Mutating a helical minibinder against holo-[acyl-carrier-protein] synthase

The surface the binder covers is mostly β-strand, with a few loop and helix residues at its margins. It mixes hydrophobic side chains with small polar ones, notably serines, and carries some charge. It belongs to the target, a holo-[acyl-carrier-protein] synthase from Chloroflexota.

Target sequence: MKIASGVDLVEIERFESALSRHGNRLLERVFTTAELEEAGNHPASLAARFAAKEAVAKALGTGIGPVSWREIEIRRGSARQPLLSLHGAAAQLSADLGLVHWSISLSHSQETAVAVAFAVGD

The starting binder is a 74-residue helical miniprotein: NNRKKIFKALEKIKKKEKEEIKKTKDEDEKLARKAMIRAIEIAAKKYGDLPTVKFFYKLAEMAKKEMKKLLAAR

Folding the sequences together gives this model.
């Protein structure tokens, strides 16, 4: 059985400061249109998804770089549960590693967002 | 068969998390990794008989609960 995991924490104020310095170009580089529509302009929600993308990239073993931010898409299901979709290089790497089932969790307070990712495969 | 494979994988994840806790000096990272370990232990005990996909959904729910406890304590 193949296994992977990752965890990340994001200070919401630092995340907001990075967005302010880099503007909408950074938002569009990091998030898909669907993610932005779902999160709106709520910094805590965006920071939680950012942490989730980092946690998944850590579970893949590369971090961001070899896989891009938008290739790790965090959506909401009808019951508001997080849904992970991997695209492009991230999807290929997951397949190459034999990671078939992904599970993610994310949460935030006023100050901190946190995310965890698990992956397993035969 | 699948139950043994799941539990073996969970033990590997827990071992990795414990090793990372020893390496880091970031207290928030330590707490998040401990919450992950606790979620694994609780889910394995309560839901270890579920099929793989259902088990991982329950594990994700438990991880969210443990992370909420972490955030509430800060």
């Amino acid at each position: 059985m193949k296994i992977a995991s990752g965890v990340d924490l994001v200070e919401i104020e630092r995340f907001e400061s990075a967005l302010s310095r880099h503007g909408n170009r950074l938002l569009e580089r990091v998030f898909t249109t669907a993610e932005l529509e779902e999160a709106g302009n709520h910094p805590a929600s965006l920071a939680a998804r950012f942490a989730a993308k980092e946690a998944v990239a850590k579970a893949l073993g590369t971090g961001i770089g070899p896989v891009s931010w938008r290739e790790i898409e965090i959506r909401r299901g009808s019951a508001r549960q997080p849904l992970l979709s991997l695209h492009g290089a991230a999807a290929q790497l997951s397949a190459d590693l034999g990671l078939v089932h992904w599970s993610i969790s994310l949460s935030h307070s006023q100050e901190t967002a946190v995310a965890v990712a698990f992956a397993v495969g035969d | 068969n699948n139950r043994k494979k799941i539990f073996k994988a969970l033990e590997k994840i827990k071992k990795k998390e414990k090793e990372e806790i020893k390496k880091t000096k970031d207290e928030d990272e330590k707490l998040a990794r401990k919450a992950m370990i606790r979620a694994i232990e609780i889910a394995a005990k309560k839901y270890g008989d579920l099929p793989t996909v259902k088990f991982f959904y329950k594990l994700a729910e438990m991880a969210k609960k443990e992370m909420k406890k972490l955030l509430a304590a800060r």

All structures and outcomes here come from computational prediction, not measurement, and real binding may differ. Each candidate carries one mutation in the binder and is compared with the parent sequence, meaning the best design up to that point.

Candidate 1. Grafting R33→K onto the parent sequence leaves its predicted grip on the target about the same. The mutation exchanges one long, positively charged side chain for another in the binder's second helix. The starting design cannot be placed on the target with confidence, and neither can the variant, so there are no reliable contacts to compare. R33 stays.

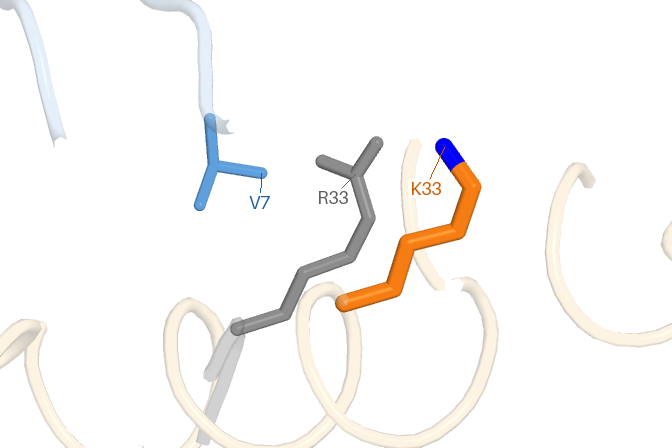
R33→K near target V7, with the old side chain in gray, the new one in orange and target residues in blue. Here and below, any dashes link polar atoms that lie close in one sampled model; some don't hold up in repeat predictions, and the text doesn't count them.

Candidate 2. The K64→R variant is predicted to bind far better than the parent sequence. With lysine at this third-helix position, the binder has no well-defined placement. With arginine it settles onto the target, and R64 hydrogen-bonds to target S105 while lying along S105, L106 and S107. The charge is the same, so the gain may come from the flat guanidinium group, which offers more hydrogen-bond donors and a broader surface to this serine-rich strand. K64→R is carried forward.

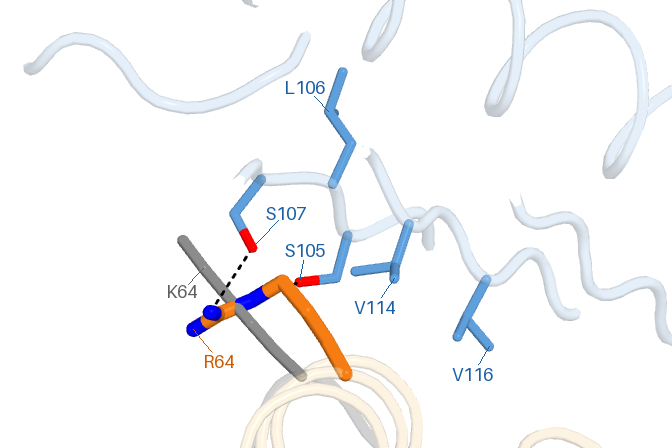
K64→R with target S105, L106, S107, V114 and V116, the old binder laid onto the new pose.

Candidate 3. M36→I, when placed in the parent sequence, shifts predicted binding favorably. In the second helix, M36 reaches target V7, V116 and F118, whereas the shorter isoleucine keeps V7 and V116 and gives up F118. Elsewhere, binder K16 gains a hydrogen bond to the backbone of target S5, and binder R33 comes against target V7 as binder M67 leaves it. A compact, less flexible hydrophobic side chain may seat the helix better against the valines, even though it touches less of the target. M36→I joins the parent sequence.

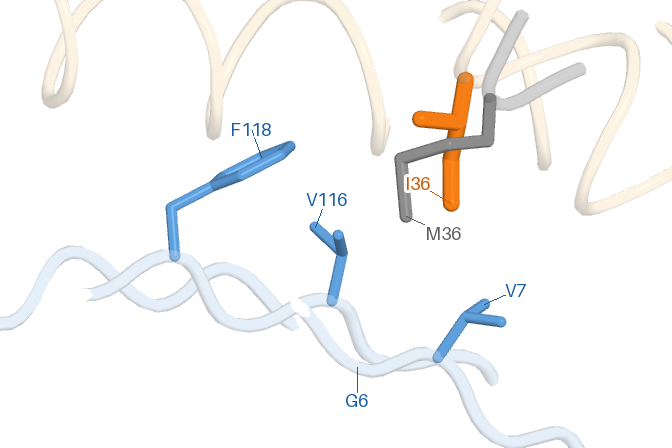
M36→I with target G6, V7, V116 and F118.

Candidate 4. The A63→L variant's affinity for the target is estimated to be much lower than that of the parent sequence. A63, in the third helix, rests its methyl group against target V116. With leucine there, the binder no longer has a dependable placement. Leucine is chemically a good partner for valine, so the likely problem is space: the helix seems to lie too close to the sheet for a larger side chain. A63 is retained.

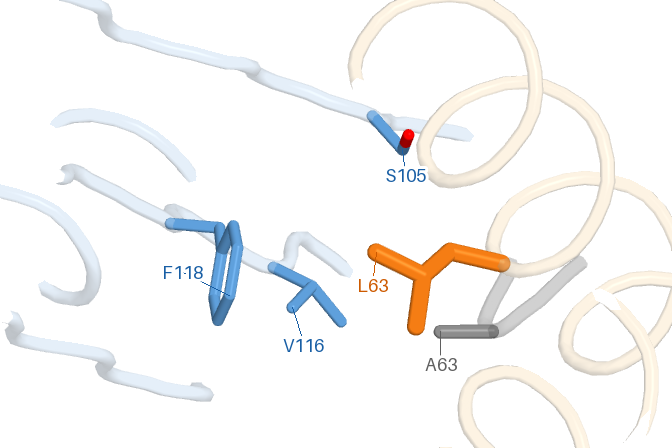
A63→L with target S105, V116 and F118.

Candidate 5. Taken on its own, E17→D appears to strongly disfavor binding in the prediction. E17, in the first helix, only grazes target S5, and the shorter aspartate makes no consistent contact with the target. So faint a contact does not explain so large a drop. Aspartate is less favorable in helices than glutamate, so the cost could lie in the binder's own structure. The parent sequence keeps E17.

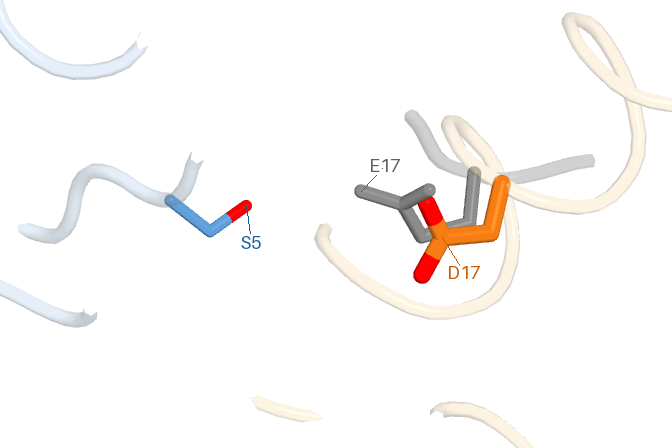
E17→D beside target S5.

Candidate 6. Of the parent sequence and the E29→L variant, the parent is predicted to be by far the better binder. E29, in the second helix, just brushes target L9. Leucine could in principle make a hydrophobic contact there, but the variant cannot be positioned reliably on the target. The old contact says little about why. One possibility is that this position is largely exposed to water and suits a charged side chain. The mutation is dropped.

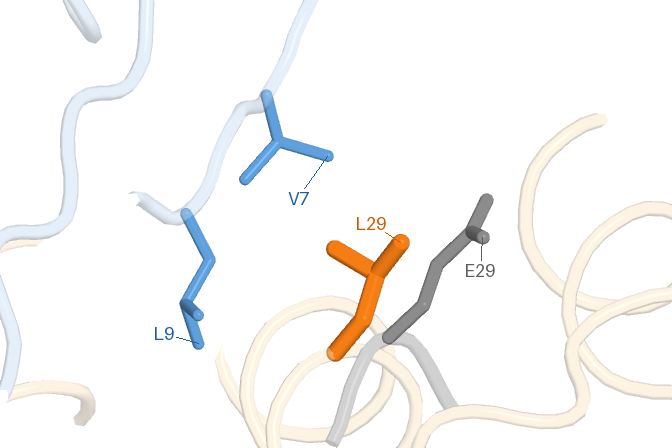
E29→L with target V7 and L9.

Candidate 7. Grafting I36→F onto the parent sequence greatly loosens its predicted grip on the target. I36 fits against target V7 and V116, while the phenylalanine variant has no trustworthy bound arrangement. Methionine, isoleucine and phenylalanine are all hydrophobic, yet isoleucine does best here and phenylalanine worst. That order suggests a tight space, which a flexible chain can adapt to and a broad, rigid ring cannot. I36 remains.

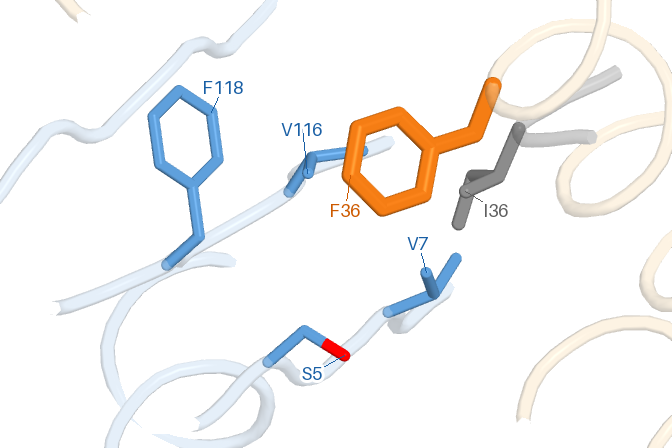
I36→F with target S5, V7, V116 and F118.

Candidate 8. What the V53→E variant does to predicted binding, relative to the parent sequence, is essentially nothing. Valine and glutamate both lean on target H101 from the third helix. In the variant, binder D28 gains a hydrogen bond to target T112 and binder T52 meets target V120, while binder R33 loses target V7. Tolerance of both a hydrophobic and a charged side chain suggests a partly exposed position at the rim of the interface. With no clear gain, V53 is kept.

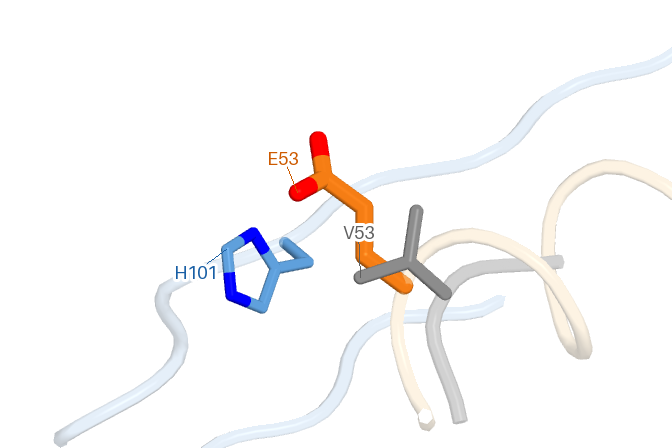
V53→E beside target H101.

Candidate 9. F56→M, when placed in the parent sequence, shifts predicted binding sharply for the worse. F56 extends from the third helix into the hydrophobic patch of target I3, F118 and V120, and methionine reaches the same residues. The contacts change in the first helix instead: binder K5 and L10 pick up target M1 and I3, respectively, but binder I13 loses target F118 and binder K16 loses its hydrogen bond to the S5 backbone. The aromatic ring probably fills the patch and supports the neighboring helix in a way that a thin, flexible chain cannot. F56 stays.

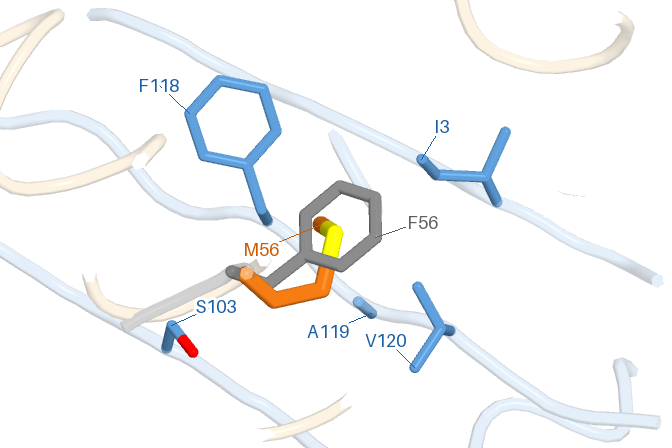
F56→M with target I3, S103, F118, A119 and V120.

Candidate 10. The A32→L variant's affinity for the target is estimated to be much higher than that of the parent sequence. From the second helix, A32 reaches only target L9, while leucine spans V7, L9 and V114. Binder M67 also gains target S105 and L106, and binder T52 gains target M1, although binder I36 no longer meets V7. Alanine apparently leaves space over this cluster of aliphatic side chains, and leucine can fill it and shield it from water. A32→L is carried forward.

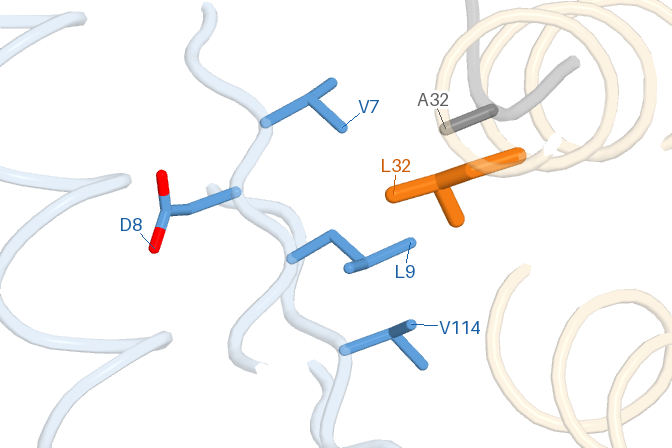
A32→L with target V7, D8, L9 and V114.

Candidate 11. Taken on its own, A60→H is predicted to disfavor binding heavily. A60, in the third helix, sits against target S103, and its backbone hydrogen-bonds to target S105. Histidine hydrogen-bonds to both serines and touches S103 and I104, but the backbone bond is gone. Binder I6, D28 and I36 find new contacts, while binder K12, I13 and V53 lose target I3, F118 and H101, respectively. The ring seems to shift the binder at a cost that its new hydrogen bonds do not repay. A60 is retained.

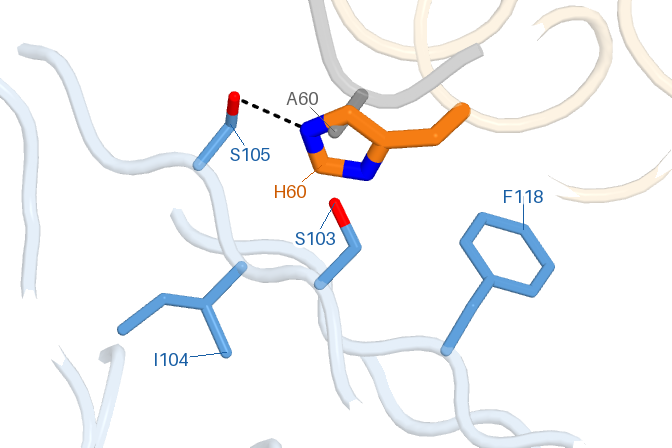
A60→H with target S103, I104, S105 and F118.

Candidate 12. Between the parent sequence and the A60→Y variant, the prediction favors the parent by a wide margin. Tyrosine keeps the backbone hydrogen bond to target S105, but leaves S103 and lies against target Q81, P82 and S105. Binder K16 and E17 form hydrogen bonds to target S5, while binder I13 loses S5 and binder T52 loses target M1. Both histidine and tyrosine do poorly whether or not the backbone bond survives, which points to bulk as the shared problem. Position 60 remains alanine.

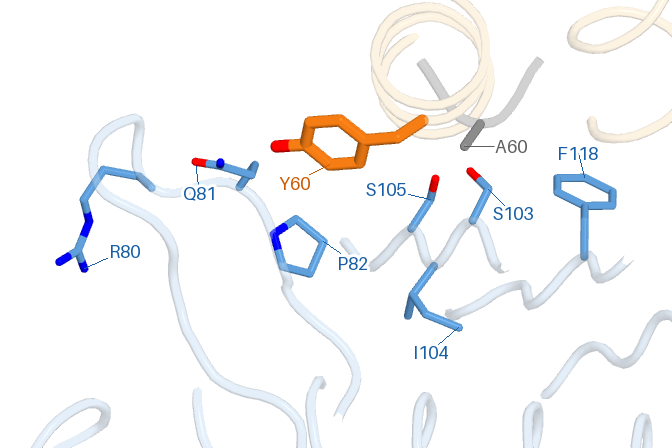
A60→Y with target R80, Q81, P82, S103, I104, S105 and F118.

Candidate 13. Grafting L59→F onto the parent sequence is expected to loosen its grip on the target considerably. Both side chains contact target F118 from the third helix. With phenylalanine, however, binder K12 and F56 lose target I3, and binder A60 loses target S103. Pairing aromatic rings can be favorable, but here the larger side chain probably props the helix away from the sheet. L59 is kept.

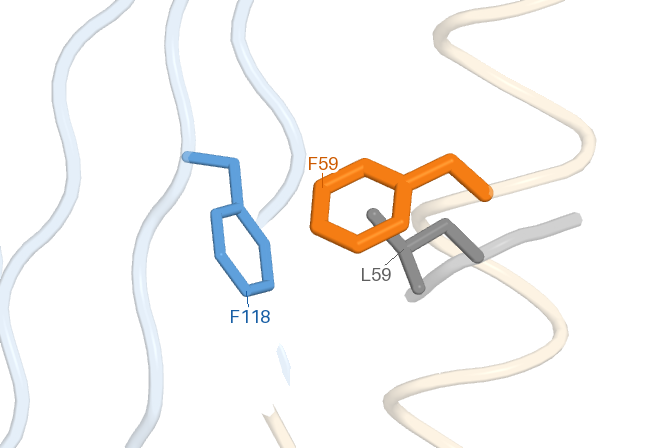
L59→F beside target F118.

Candidate 14. The I13→F variant is predicted to bind much more weakly than the parent sequence. I13, in the first helix, nestles among target I3, S5 and F118. Phenylalanine keeps S5 and F118 but not I3. Binder K12 also loses target I3, and binder K16 loses its hydrogen bond to the S5 backbone. Binder I6 gains target M1, and binder R33 moves away from the like-charged target K58, but neither compensates. The ring likely disturbs the fit of the first helix along this strand. I13 stays.

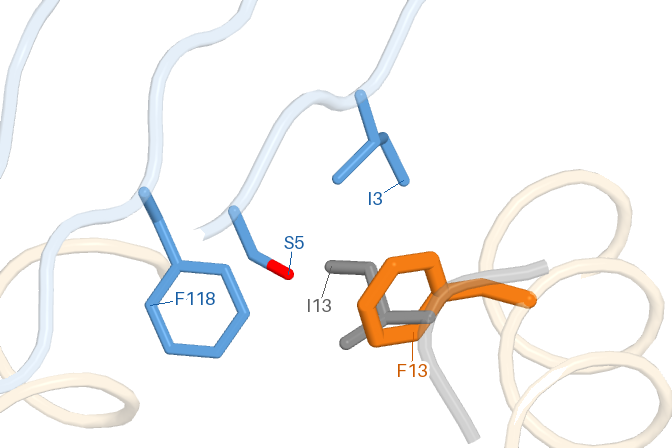
I13→F with target I3, S5 and F118.

Candidate 15. A63→I, when placed in the parent sequence, shifts predicted binding far in the unfavorable direction. In the current parent, A63 only skims target V116 and F118. Isoleucine makes fuller contact with both, but binder A60 loses target S103 and binder M67 loses target A115. As with leucine at this position, the added volume probably keeps the third helix from lying close to the sheet. The mutation is dropped.

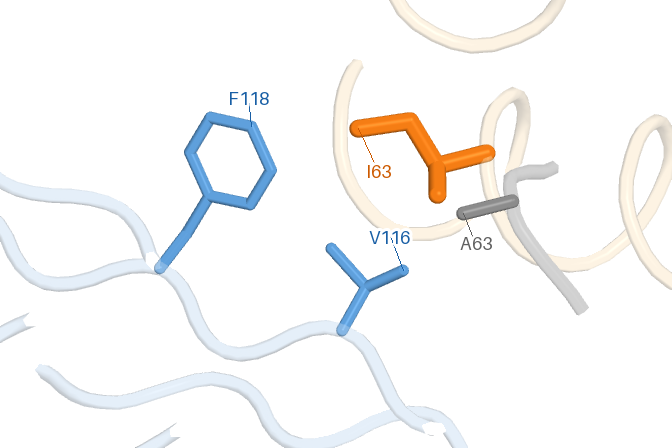
A63→I with target V116 and F118.

Candidate 16. The A43→F variant's affinity for the target is estimated to be far below that of the parent sequence. A43, in the second helix, has no persistent contact with the target, yet with phenylalanine the binder's placement becomes uncertain. Interface contacts do not account for this. A large ring may disrupt how the binder's own helices fit together. A43 is retained.

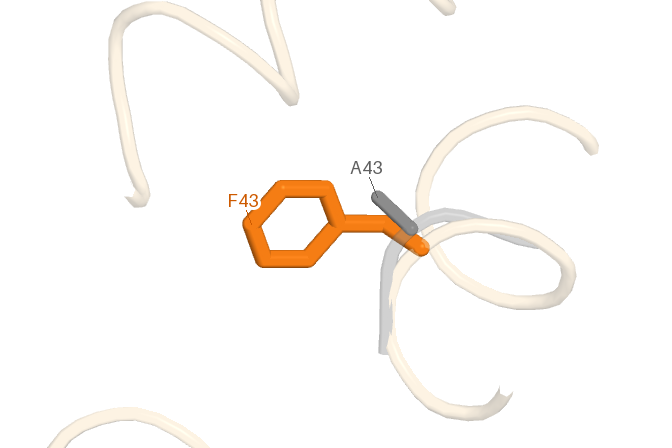
A43→F, with the variant laid onto the earlier design's pose and no target residue close enough to be drawn.

The best design is candidate 10, which carries A32→L + M36→I + K64→R. It has a confidently modelled interface and is predicted to bind far better than the starting design.

Final sequence: NNRKKIFKALEKIKKKEKEEIKKTKDEDEKLLRKAIIRAIEIAAKKYGDLPTVKFFYKLAEMARKEMKKLLAAR

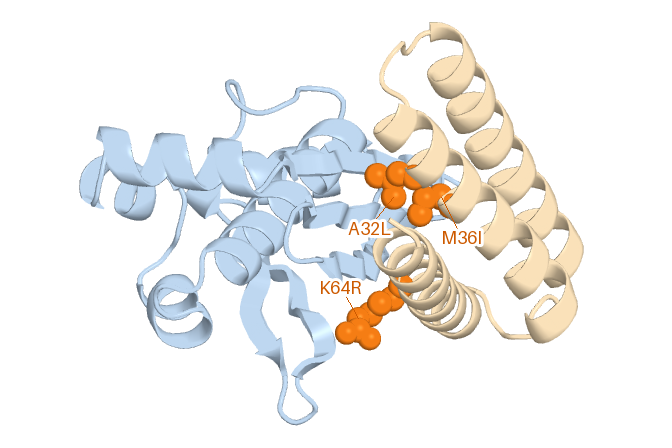
The final complex, with the target in pale blue, the binder in pale orange and the side chains that differ from the start as orange spheres.

The predictions favor a binder that lays its helices close against the target's sheet, with hydrophobic side chains sized to each space. Around target I3, F118 and V120, they favor an aromatic ring at binder F56, supported by the aliphatic I13 and L59. Over target V7, L9, V114 and V116, they favor leucine at binder position 32 and isoleucine at 36. Binder M67 and L71 extend the interface over target S105 to S109 and V114, though neither position is varied here.

The modelled hydrogen bonds run from binder K16 to the target S5 backbone, from the backbones of binder F56 and A60 to target S103 and S105, and from binder R74 to target T112. Arginine is favored over lysine at binder position 64: it first gives a well-defined complex, although it is not among the final design's steady contacts. Binder position 53 accepts valine or glutamate. Like charges remain close between binder D28 and target E11, and between binder R33 and target K58, and no candidate tests removing those charges from the binder.

The predictions mainly disfavor bulk where the fit is already close. Binder positions 60 and 63 do best as alanine, and phenylalanine is disfavored at 13, 36 and 59, as well as away from the interface at 43. They also disfavor trading the ring of F56 for methionine, and replacing the peripheral E17 with aspartate or E29 with leucine. Of the enlargements tried, only leucine at 32 is predicted to fill a useful hydrophobic space.